# Mutating an antibody Fv against a carrier domain-containing protein

The target is a carrier domain-containing protein, possibly a single domain of it: MNKGPVTDEAICQIIGSVIPKAAARGGITPDMDLRADLGIDSLALMSIVFVLEEQVGIDAFSKVEQFVGAEAVSDIIDIVRQS

The starting Fv, numbered sequentially along each chain, is: VH: QVQLQESGAELVRPGASVKLSCKASGYDLIYKSMNWVKQRPGQGLEWIGNIRPSSGKTNYNQKFKDKATLTVDKSSNTAYIQLSSPTSEDSAVYYCTRRNKIYIYWGQGTTLTVSA VL: DIQLTQSPALMSASPGEKVTMTCSASSSLELLYWYQQKPRSSPKPWIYLISRLDSGVPARFSGSGSGTSYSLTISSMEAEDAATYYCQQLDSKPYTFGGGTKLELK

Backbone model:
Amino acid sequence: MNKGPVTDEAICQIIGSVIPKAAARGGITPDMDLRADLGIDSLALMSIVFVLEEQVGIDAFSKVEQFVGAEAVSDIIDIVRQS
Amino acid sequence: QVQLQESGAELVRPGASVKLSCKASGYDLIYKSMNWVKQRPGQGLEWIGNIRPSSGKTNYNQKFKDKATLTVDKSSNTAYIQLSSPTSEDSAVYYCTRRNKIYIYWGQGTTLTVSA
Amino acid sequence: DIQLTQSPALMSASPGEKVTMTCSASSSLELLYWYQQKPRSSPKPWIYLISRLDSGVPARFSGSGSGTSYSLTISSMEAEDAATYYCQQLDSKPYTFGGGTKLELK
Repeated sequence: MNKGPVTDEAICQIIGSVIPKAAARGGITPDMDLRADLGIDSLALMSIVFVLEEQVGIDAFSKVEQFVGAEAVSDIIDIVRQS
Repeated sequence: QVQLQESGAELVRPGASVKLSCKASGYDLIYKSMNWVKQRPGQGLEWIGNIRPSSGKTNYNQKFKDKATLTVDKSSNTAYIQLSSPTSEDSAVYYCTRRNKIYIYWGQGTTLTVSA
Repeated sequence: DIQLTQSPALMSASPGEKVTMTCSASSSLELLYWYQQKPRSSPKPWIYLISRLDSGVPARFSGSGSGTSYSLTISSMEAEDAATYYCQQLDSKPYTFGGGTKLELK
């Protein structure tokens, strides 16, 4: 069963799902810093990896180091699109 | 890969404002932060701050917030650092760096000399 | 601000010797990087994420550590390894550097 390409908005929603709703207030944009703006640490990044594997169906686990090293939301989007 | 081309060496008098540039070539990286690093002769590295081109948002090391101003021209893919009221303490090599996920790319550095 | 303290500041090693230098942090890190810098050159990324070697870095190099203590090790010194090595943390702004370890060929 093929899904269409995942959207930037869907990736941003997945990121929002691993942080407190107050931190996600106002929406999540590609230019936001994962750590400085959203408080996302390596544990939250691993949660994003799990959600991407489950809900998007990409091989995110093979790219764990890239996720851990990501600075901005746009880096997550780039990693997803390379899969 | 990303290439960073910095402006050439500068010799300025104390107090004369100076603006150094860093042009990224290749593709549009408006979401990737551009960082600036200072290295005085024979000394270590100091992070000055960064700018995200997409928003213009800056973050400064507190030590440099009254010295350095970071800007970007998105149309030319060029970042700038402006140094106010330069003194001999500002004589250094200034590097631009660009972070893309885990990777960090370095320019060749610009030597600034502030004459007495 | 997260403080990084590198030691020793200066060391020398003969060809074939094992080299170990350290970077100590004032708080626990996830994003610790190492750079190699030779005279008249920009710093080169050398080790990412504590232990991942950059492309082209010789296998004799390794990075390790956890918590607040990190090390760069050269299993067998070669002449080309003489350089200054810096650590940098990318966990929180300002993205501070260590003071450097200058490694000289004995």

All structures, and all gains or losses in binding, are computed rather than measured.

## 1. Heavy-chain N100L

Once heavy-chain N100L is made, the binder is predicted to grip the target more loosely than the starting design does. Asn100, in CDR-H3, only grazes target Asp75 and Asp78, and leucine finds no lasting contact. Heavy-chain Ser33 also loses its hydrogen bond to target Glu71, and heavy-chain Lys101 its packing against target Asp75. A hydrophobic residue beside this acidic patch may unsettle the loop. The mutation is dropped.

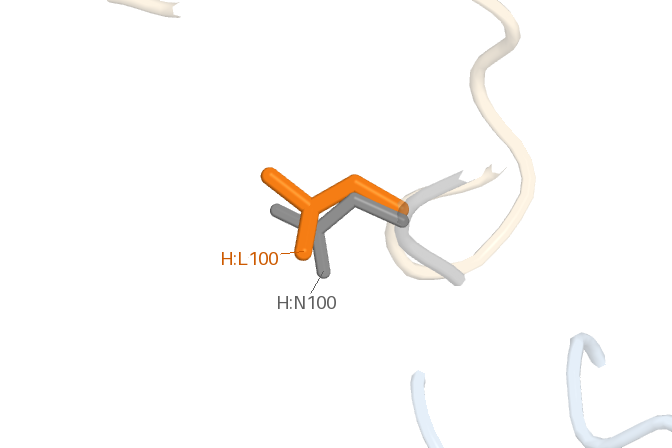
Heavy-chain N100L, with the old binder overlaid on the new pose, the old side chain gray and the new orange; target residues, blue in close-ups, are too distant to appear. Each close-up shows one of several predicted models, with close polar atoms joined by dashes; the description keeps to bonds found in a majority of the models.

## 2. Heavy-chain Y103N

Against the starting design, heavy-chain Y103N is predicted to make a better binder. Neither side chain at this CDR-H3 position steadily touches the target, so the effect is probably indirect. Light-chain Tyr48 gains a hydrogen bond to target Glu65, while heavy-chain Ile102 leaves target Gly69. The mutation is carried forward.

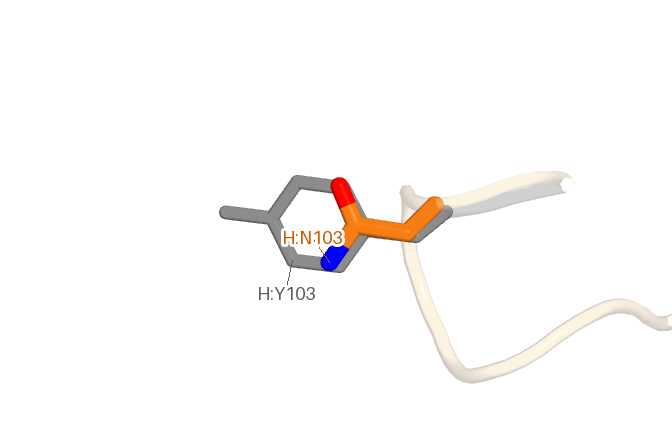
Heavy-chain Y103N, with no target residue near enough to draw.

## 3. Heavy-chain D28T + light-chain Y48N

In modelled binding, the heavy-chain D28T + light-chain Y48N variant is severely impaired relative to the best design so far. Position 28 of CDR-H1 has no stable contact before or after. Framework Tyr48 lies against target Glu65 and hydrogen-bonds to it, whereas the shorter asparagine does neither. Heavy-chain Lys101 also stops resting on target Asp75. Losing the ring is a plausible cause, but this step cannot separate the mutations, and both are discarded.

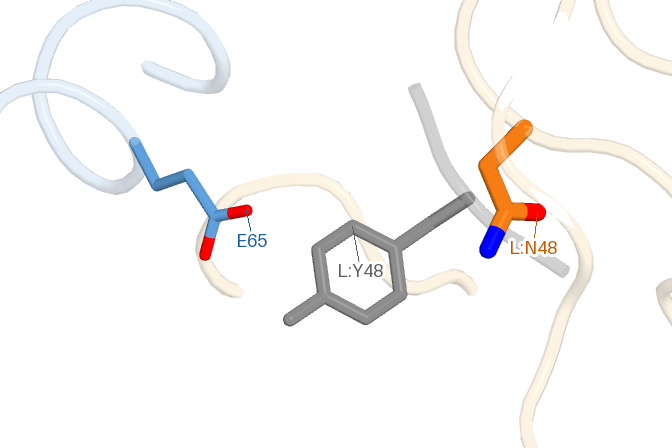
Light-chain Y48N beside target Glu65.

## 4. Heavy-chain N100D + light-chain R52N

With heavy-chain N100D + light-chain R52N, the binder is expected to hold the target more tightly than the best design so far does. Asp100 brings a negative charge close to target Asp75 and Asp78, and Asn52 in CDR-L2 merely brushes target Glu65, with which arginine forms a salt bridge. Both changes look unfavorable, and although light-chain Leu49 gains hydrophobic contact with target Val68, the contacts do not readily explain the result. Both mutations are kept, and neither can be credited alone.

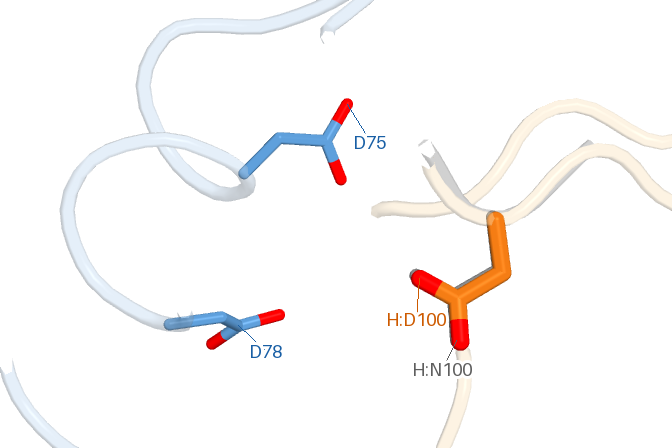
Heavy-chain N100D near target Asp75 and Asp78.

## 5. Heavy-chain S33K

Against the best design so far, heavy-chain S33K is predicted to give a much poorer binder. Ser33 in CDR-H1 hydrogen-bonds to target Glu71, and lysine instead forms salt bridges with target Asp33 and Glu71. However, heavy-chain Arg52 and Lys57 lose their bridges to target Glu71 and Asp37, respectively, and heavy-chain Tyr31 parts from target Asp31. The long cation seems to disrupt an established charge network, and serine stays.

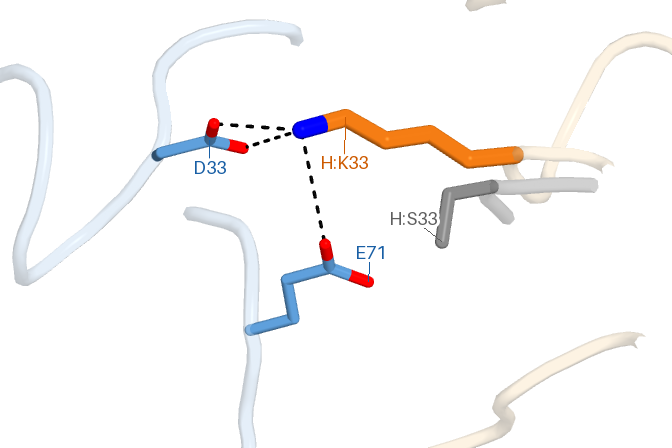
Heavy-chain S33K with target Asp33 and Glu71.

## 6. Heavy-chain R99G + light-chain L49M

Computed binding is greatly impaired in the heavy-chain R99G + light-chain L49M variant. Arg99 in CDR-H3 hydrogen-bonds to the backbone of target Gly69 and lies along target Glu71, which glycine scarcely reaches. In CDR-L2, methionine keeps leucine's contact with target Val68 but not with Glu65. The pose shifts: heavy-chain Lys101 and Ile102 meet target Gly69 and Glu65, respectively, while heavy-chain Tyr31 leaves target Pro30, Asp31 and Ser74. Either mutation could be responsible, and neither is kept.

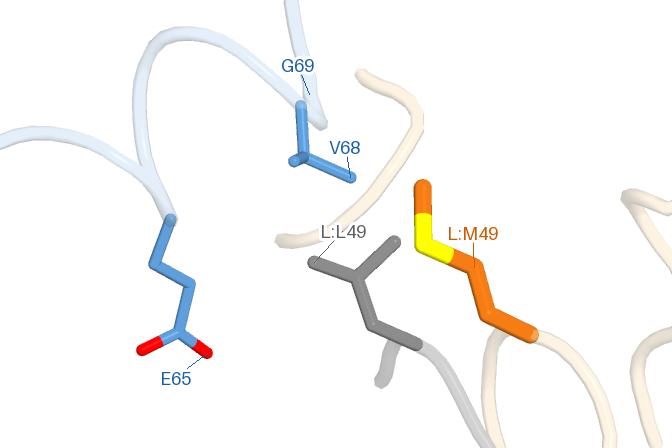
Light-chain L49M with target Glu65, Val68 and Gly69.

## 7. Light-chain L49Y

Once light-chain L49Y is made, the predicted grip is far looser than that of the best design so far. Tyrosine still lies against target Glu65 and adds a hydrogen bond to its backbone, but gives up target Val68. Heavy-chain contacts also rearrange: Lys57 gains a salt bridge to target Asp33, for example, while Tyr31 and Arg99 lose their packing against target Asp31 and Glu71. The ring probably fits this site less well than leucine, which is retained.

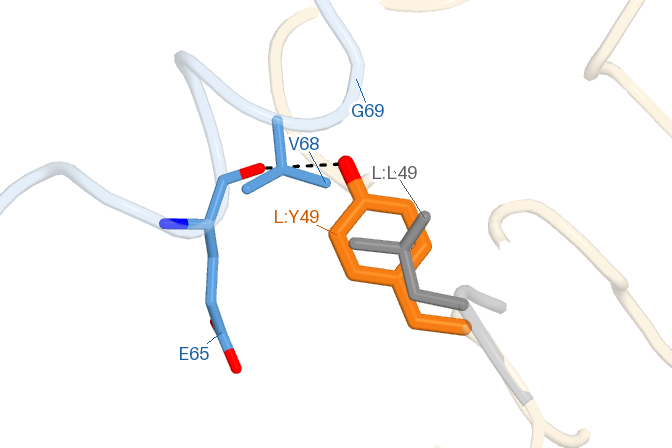
Light-chain L49Y with target Glu65, Val68 and Gly69.

## 8. Heavy-chain Y31L

Compared with the best design so far, heavy-chain Y31L is predicted to leave a poorer binder. Tyr31 in CDR-H1 covers target Pro30, Asp31 and Ser74, whereas leucine only skims Ser74. Heavy-chain Arg52 also loses its hydrogen bond to the backbone of target Asp31. New contacts from heavy-chain Asn50 to target Glu71 and heavy-chain Lys101 to target Gln66 apparently cannot replace a broad, flat ring. Tyrosine stays.

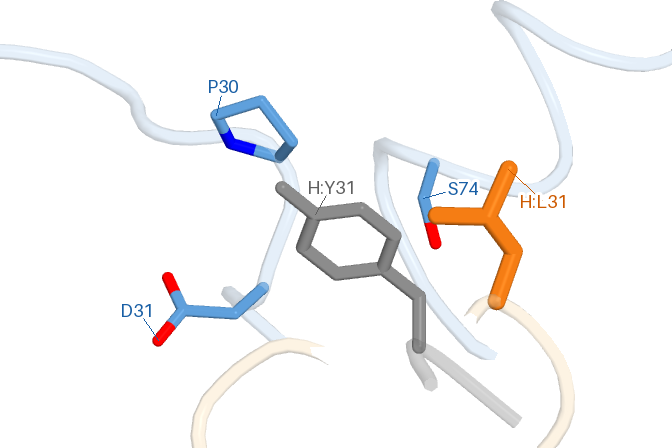
Heavy-chain Y31L with target Pro30, Asp31 and Ser74.

## 9. Heavy-chain L29S

In predicted binding, the heavy-chain L29S variant is improved. Neither leucine nor serine makes lasting contact with the target, so the contacts offer no explanation, although a small polar residue might alter how CDR-H1 settles. The mutation joins the best design so far.

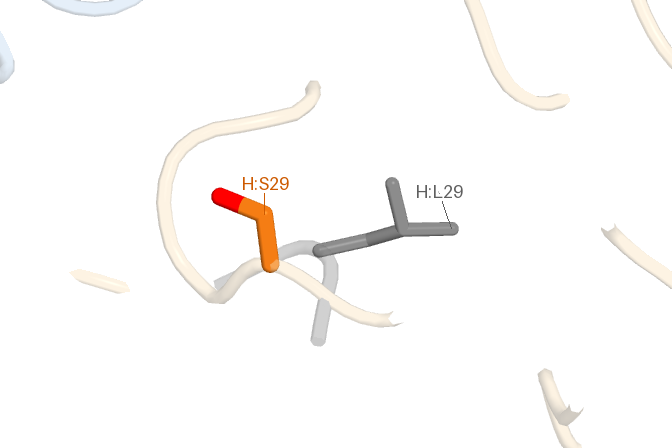
Heavy-chain L29S, with no target residue close enough to show.

## 10. Light-chain E30D

After light-chain E30D, the binder is expected to grip about as tightly as the best design so far. The shorter acid in CDR-L1 keeps the hydrogen bond to target Ser42 but loses the salt bridge to target Arg35, suggesting that this bridge contributes little. Glutamate is retained.

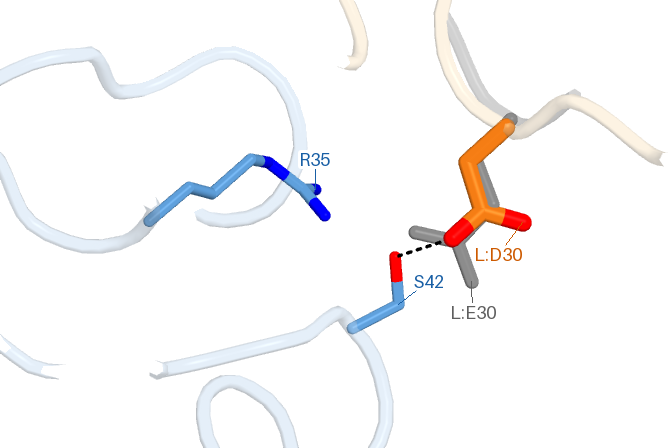
Light-chain E30D with target Arg35 and Ser42.

## 11. Heavy-chain K101G + light-chain D54E

Against the best design so far, heavy-chain K101G + light-chain D54E is predicted to leave binding essentially unchanged. Lys101 in CDR-H3 rests on target Asp75 and Ile79 and pairs with target Asp78, while glycine only grazes target Gly69, Ala70 and Asp75. Position 54 of CDR-L2 has no steady contact either way. Heavy-chain Ile102 regains target Gly69, but light-chain Tyr48 loses its bond to target Glu65 and light-chain Leu49 leaves target Val68. The lysine may be dispensable, or other changes may offset its loss. Neither mutation is adopted.

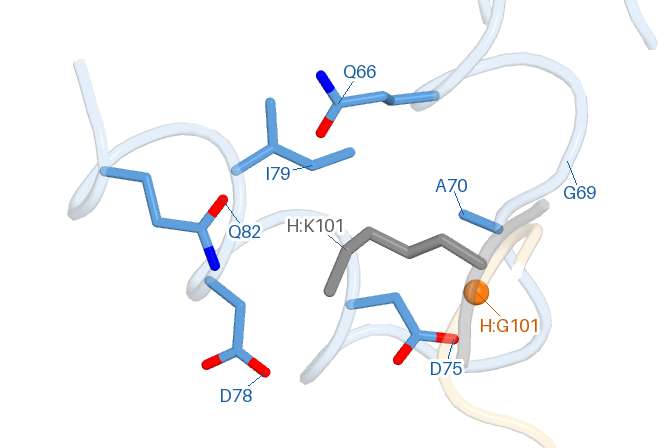
Heavy-chain K101G among target residues including Gly69, Ala70, Asp75, Asp78 and Ile79.

## 12. Light-chain L49P

Modelled binding is sharply impaired in the light-chain L49P variant. Proline loses leucine's contacts with target Glu65 and Val68, and light-chain Leu31 also comes off Val68. Light-chain Glu30 gains a hydrogen bond to the backbone of target Ser42 but approaches the like-charged target Asp41. Proline probably lacks leucine's reach and may distort CDR-L2. It is rejected.

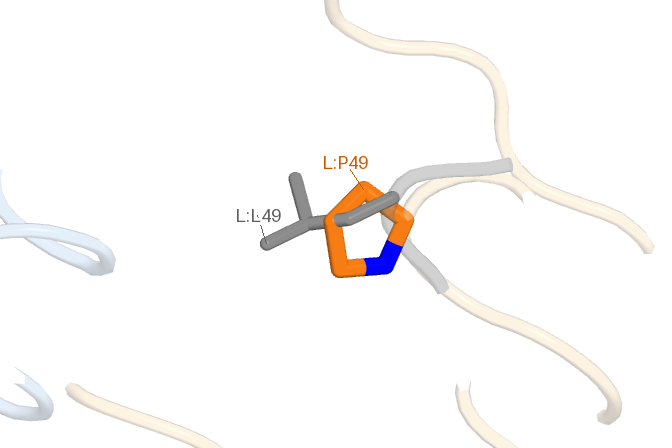
Light-chain L49P, with the old binder overlaid on the new pose and no target residue near enough to draw.

## 13. Heavy-chain Y31F

Once heavy-chain Y31F is made, the computed grip roughly matches that of the best design so far. Phenylalanine covers target Pro30, Asp31 and Ser74 as tyrosine does. Together with the leucine result, this suggests that the ring matters more than its hydroxyl. Tyrosine remains.

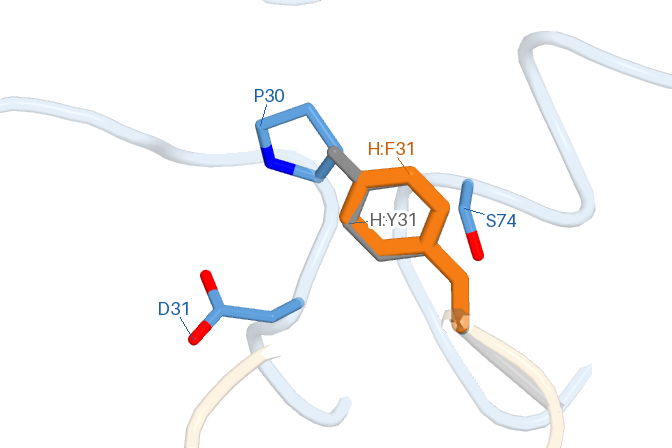
Heavy-chain Y31F with target Pro30, Asp31 and Ser74.

## 14. Light-chain Y48W

Relative to the best design so far, light-chain Y48W is predicted to give a comparable binder. Tryptophan trades tyrosine's hydrogen bond to target Glu65 for packing against the same residue, so either aromatic side chain appears to serve. The mutation is not carried forward.

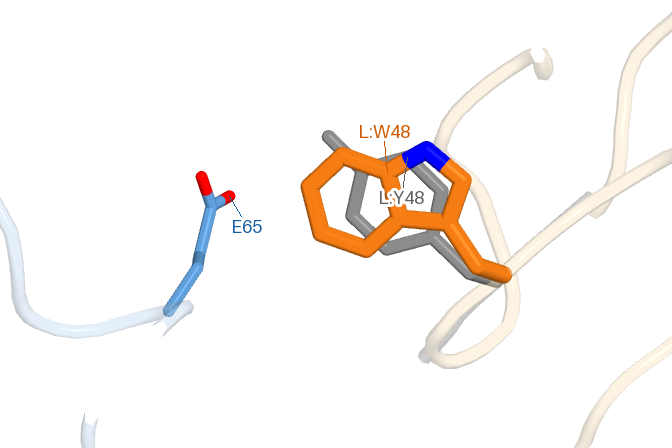
Light-chain Y48W beside target Glu65.

## 15. Heavy-chain S54I

In computed binding, the heavy-chain S54I variant is impaired. Ser54 in CDR-H2 lightly touches target Asp31, while isoleucine holds no contact. Heavy-chain Ser55 gains a hydrogen bond to that aspartate, but heavy-chain Tyr31 no longer rests on it. A branched hydrophobe may suit this polar spot poorly, and serine is kept.

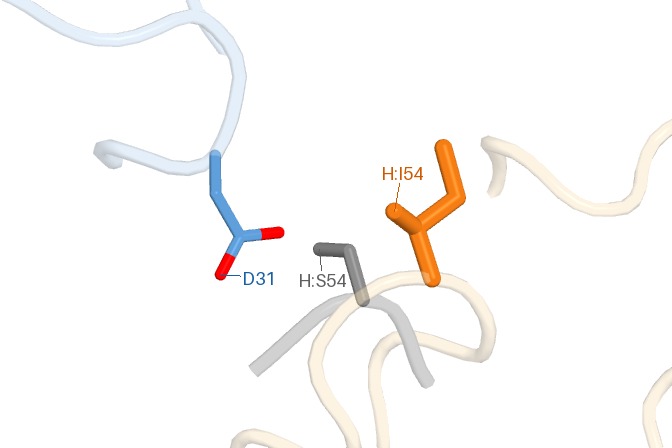
Heavy-chain S54I near target Asp31.

## 16. Heavy-chain R52N

With heavy-chain R52N, the binder is expected to hold the target more loosely than the best design so far does. Arg52 in CDR-H2 lies against target Asp31, hydrogen-bonds to its backbone and forms salt bridges with target Asp33 and Glu71. Asparagine keeps none of these, and heavy-chain Ser33 loses its bond to target Glu71. Spanning these acids probably takes both length and positive charge, and arginine stays.

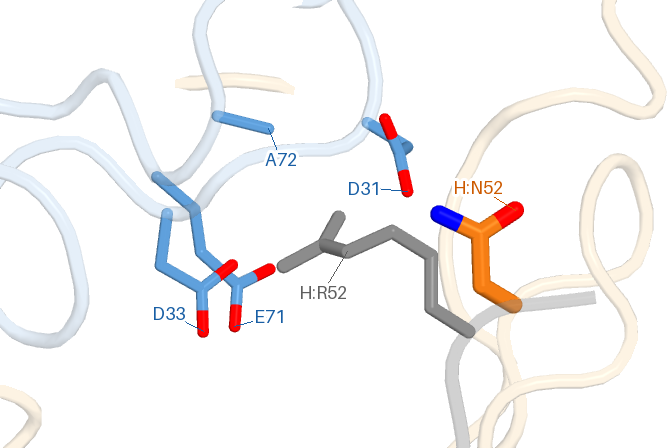
Heavy-chain R52N with target Asp31, Asp33, Glu71 and Ala72.

## The resulting design and what the target favors

The best design overall carries heavy-chain L29S + N100D + Y103N and light-chain R52N. Its interface is modelled with confidence, and it is predicted to bind far better than the starting design: VH: QVQLQESGAELVRPGASVKLSCKASGYDSIYKSMNWVKQRPGQGLEWIGNIRPSSGKTNYNQKFKDKATLTVDKSSNTAYIQLSSPTSEDSAVYYCTRRDKINIYWGQGTTLTVSA VL: DIQLTQSPALMSASPGEKVTMTCSASSSLELLYWYQQKPRSSPKPWIYLISNLDSGVPARFSGSGSGTSYSLTISSMEAEDAATYYCQQLDSKPYTFGGGTKLELK

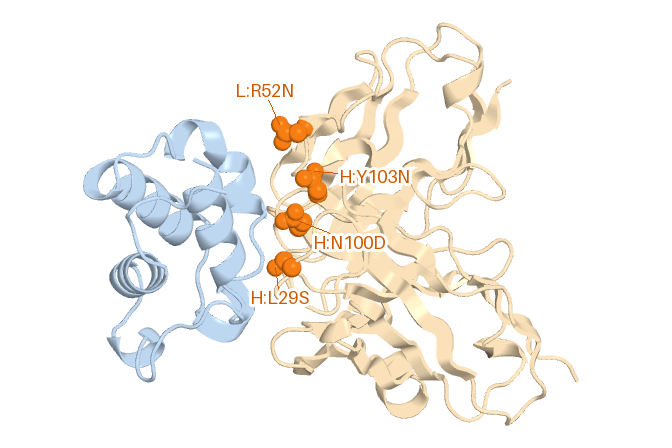
The final complex, with the target pale blue, the binder pale orange and side chains that differ from the start as orange spheres.

The predictions favor well-placed positive charges against this largely acidic surface. Heavy-chain Arg52, spanning target Asp33 and Glu71, has the most direct support. Heavy-chain Lys32, Lys57 and Arg99 and light-chain Lys93 also form salt bridges, though none is mutated alone. For packing, the predictions favor an aromatic ring at heavy-chain 31 over target Pro30, Asp31 and Ser74, leucine at light-chain 49 against target Glu65 and Val68, and probably an aromatic residue at light-chain 48. Small, polar serine suits heavy-chain 33 and 54.

They disfavor an extra lysine at heavy-chain 33, branched hydrophobes at heavy-chain 54 or 100, a short neutral residue at heavy-chain 52, and tyrosine or proline at light-chain 49. Positions without steady contacts also deserve attention, since predicted binding improves with smaller polar residues at heavy-chain 29 and 103.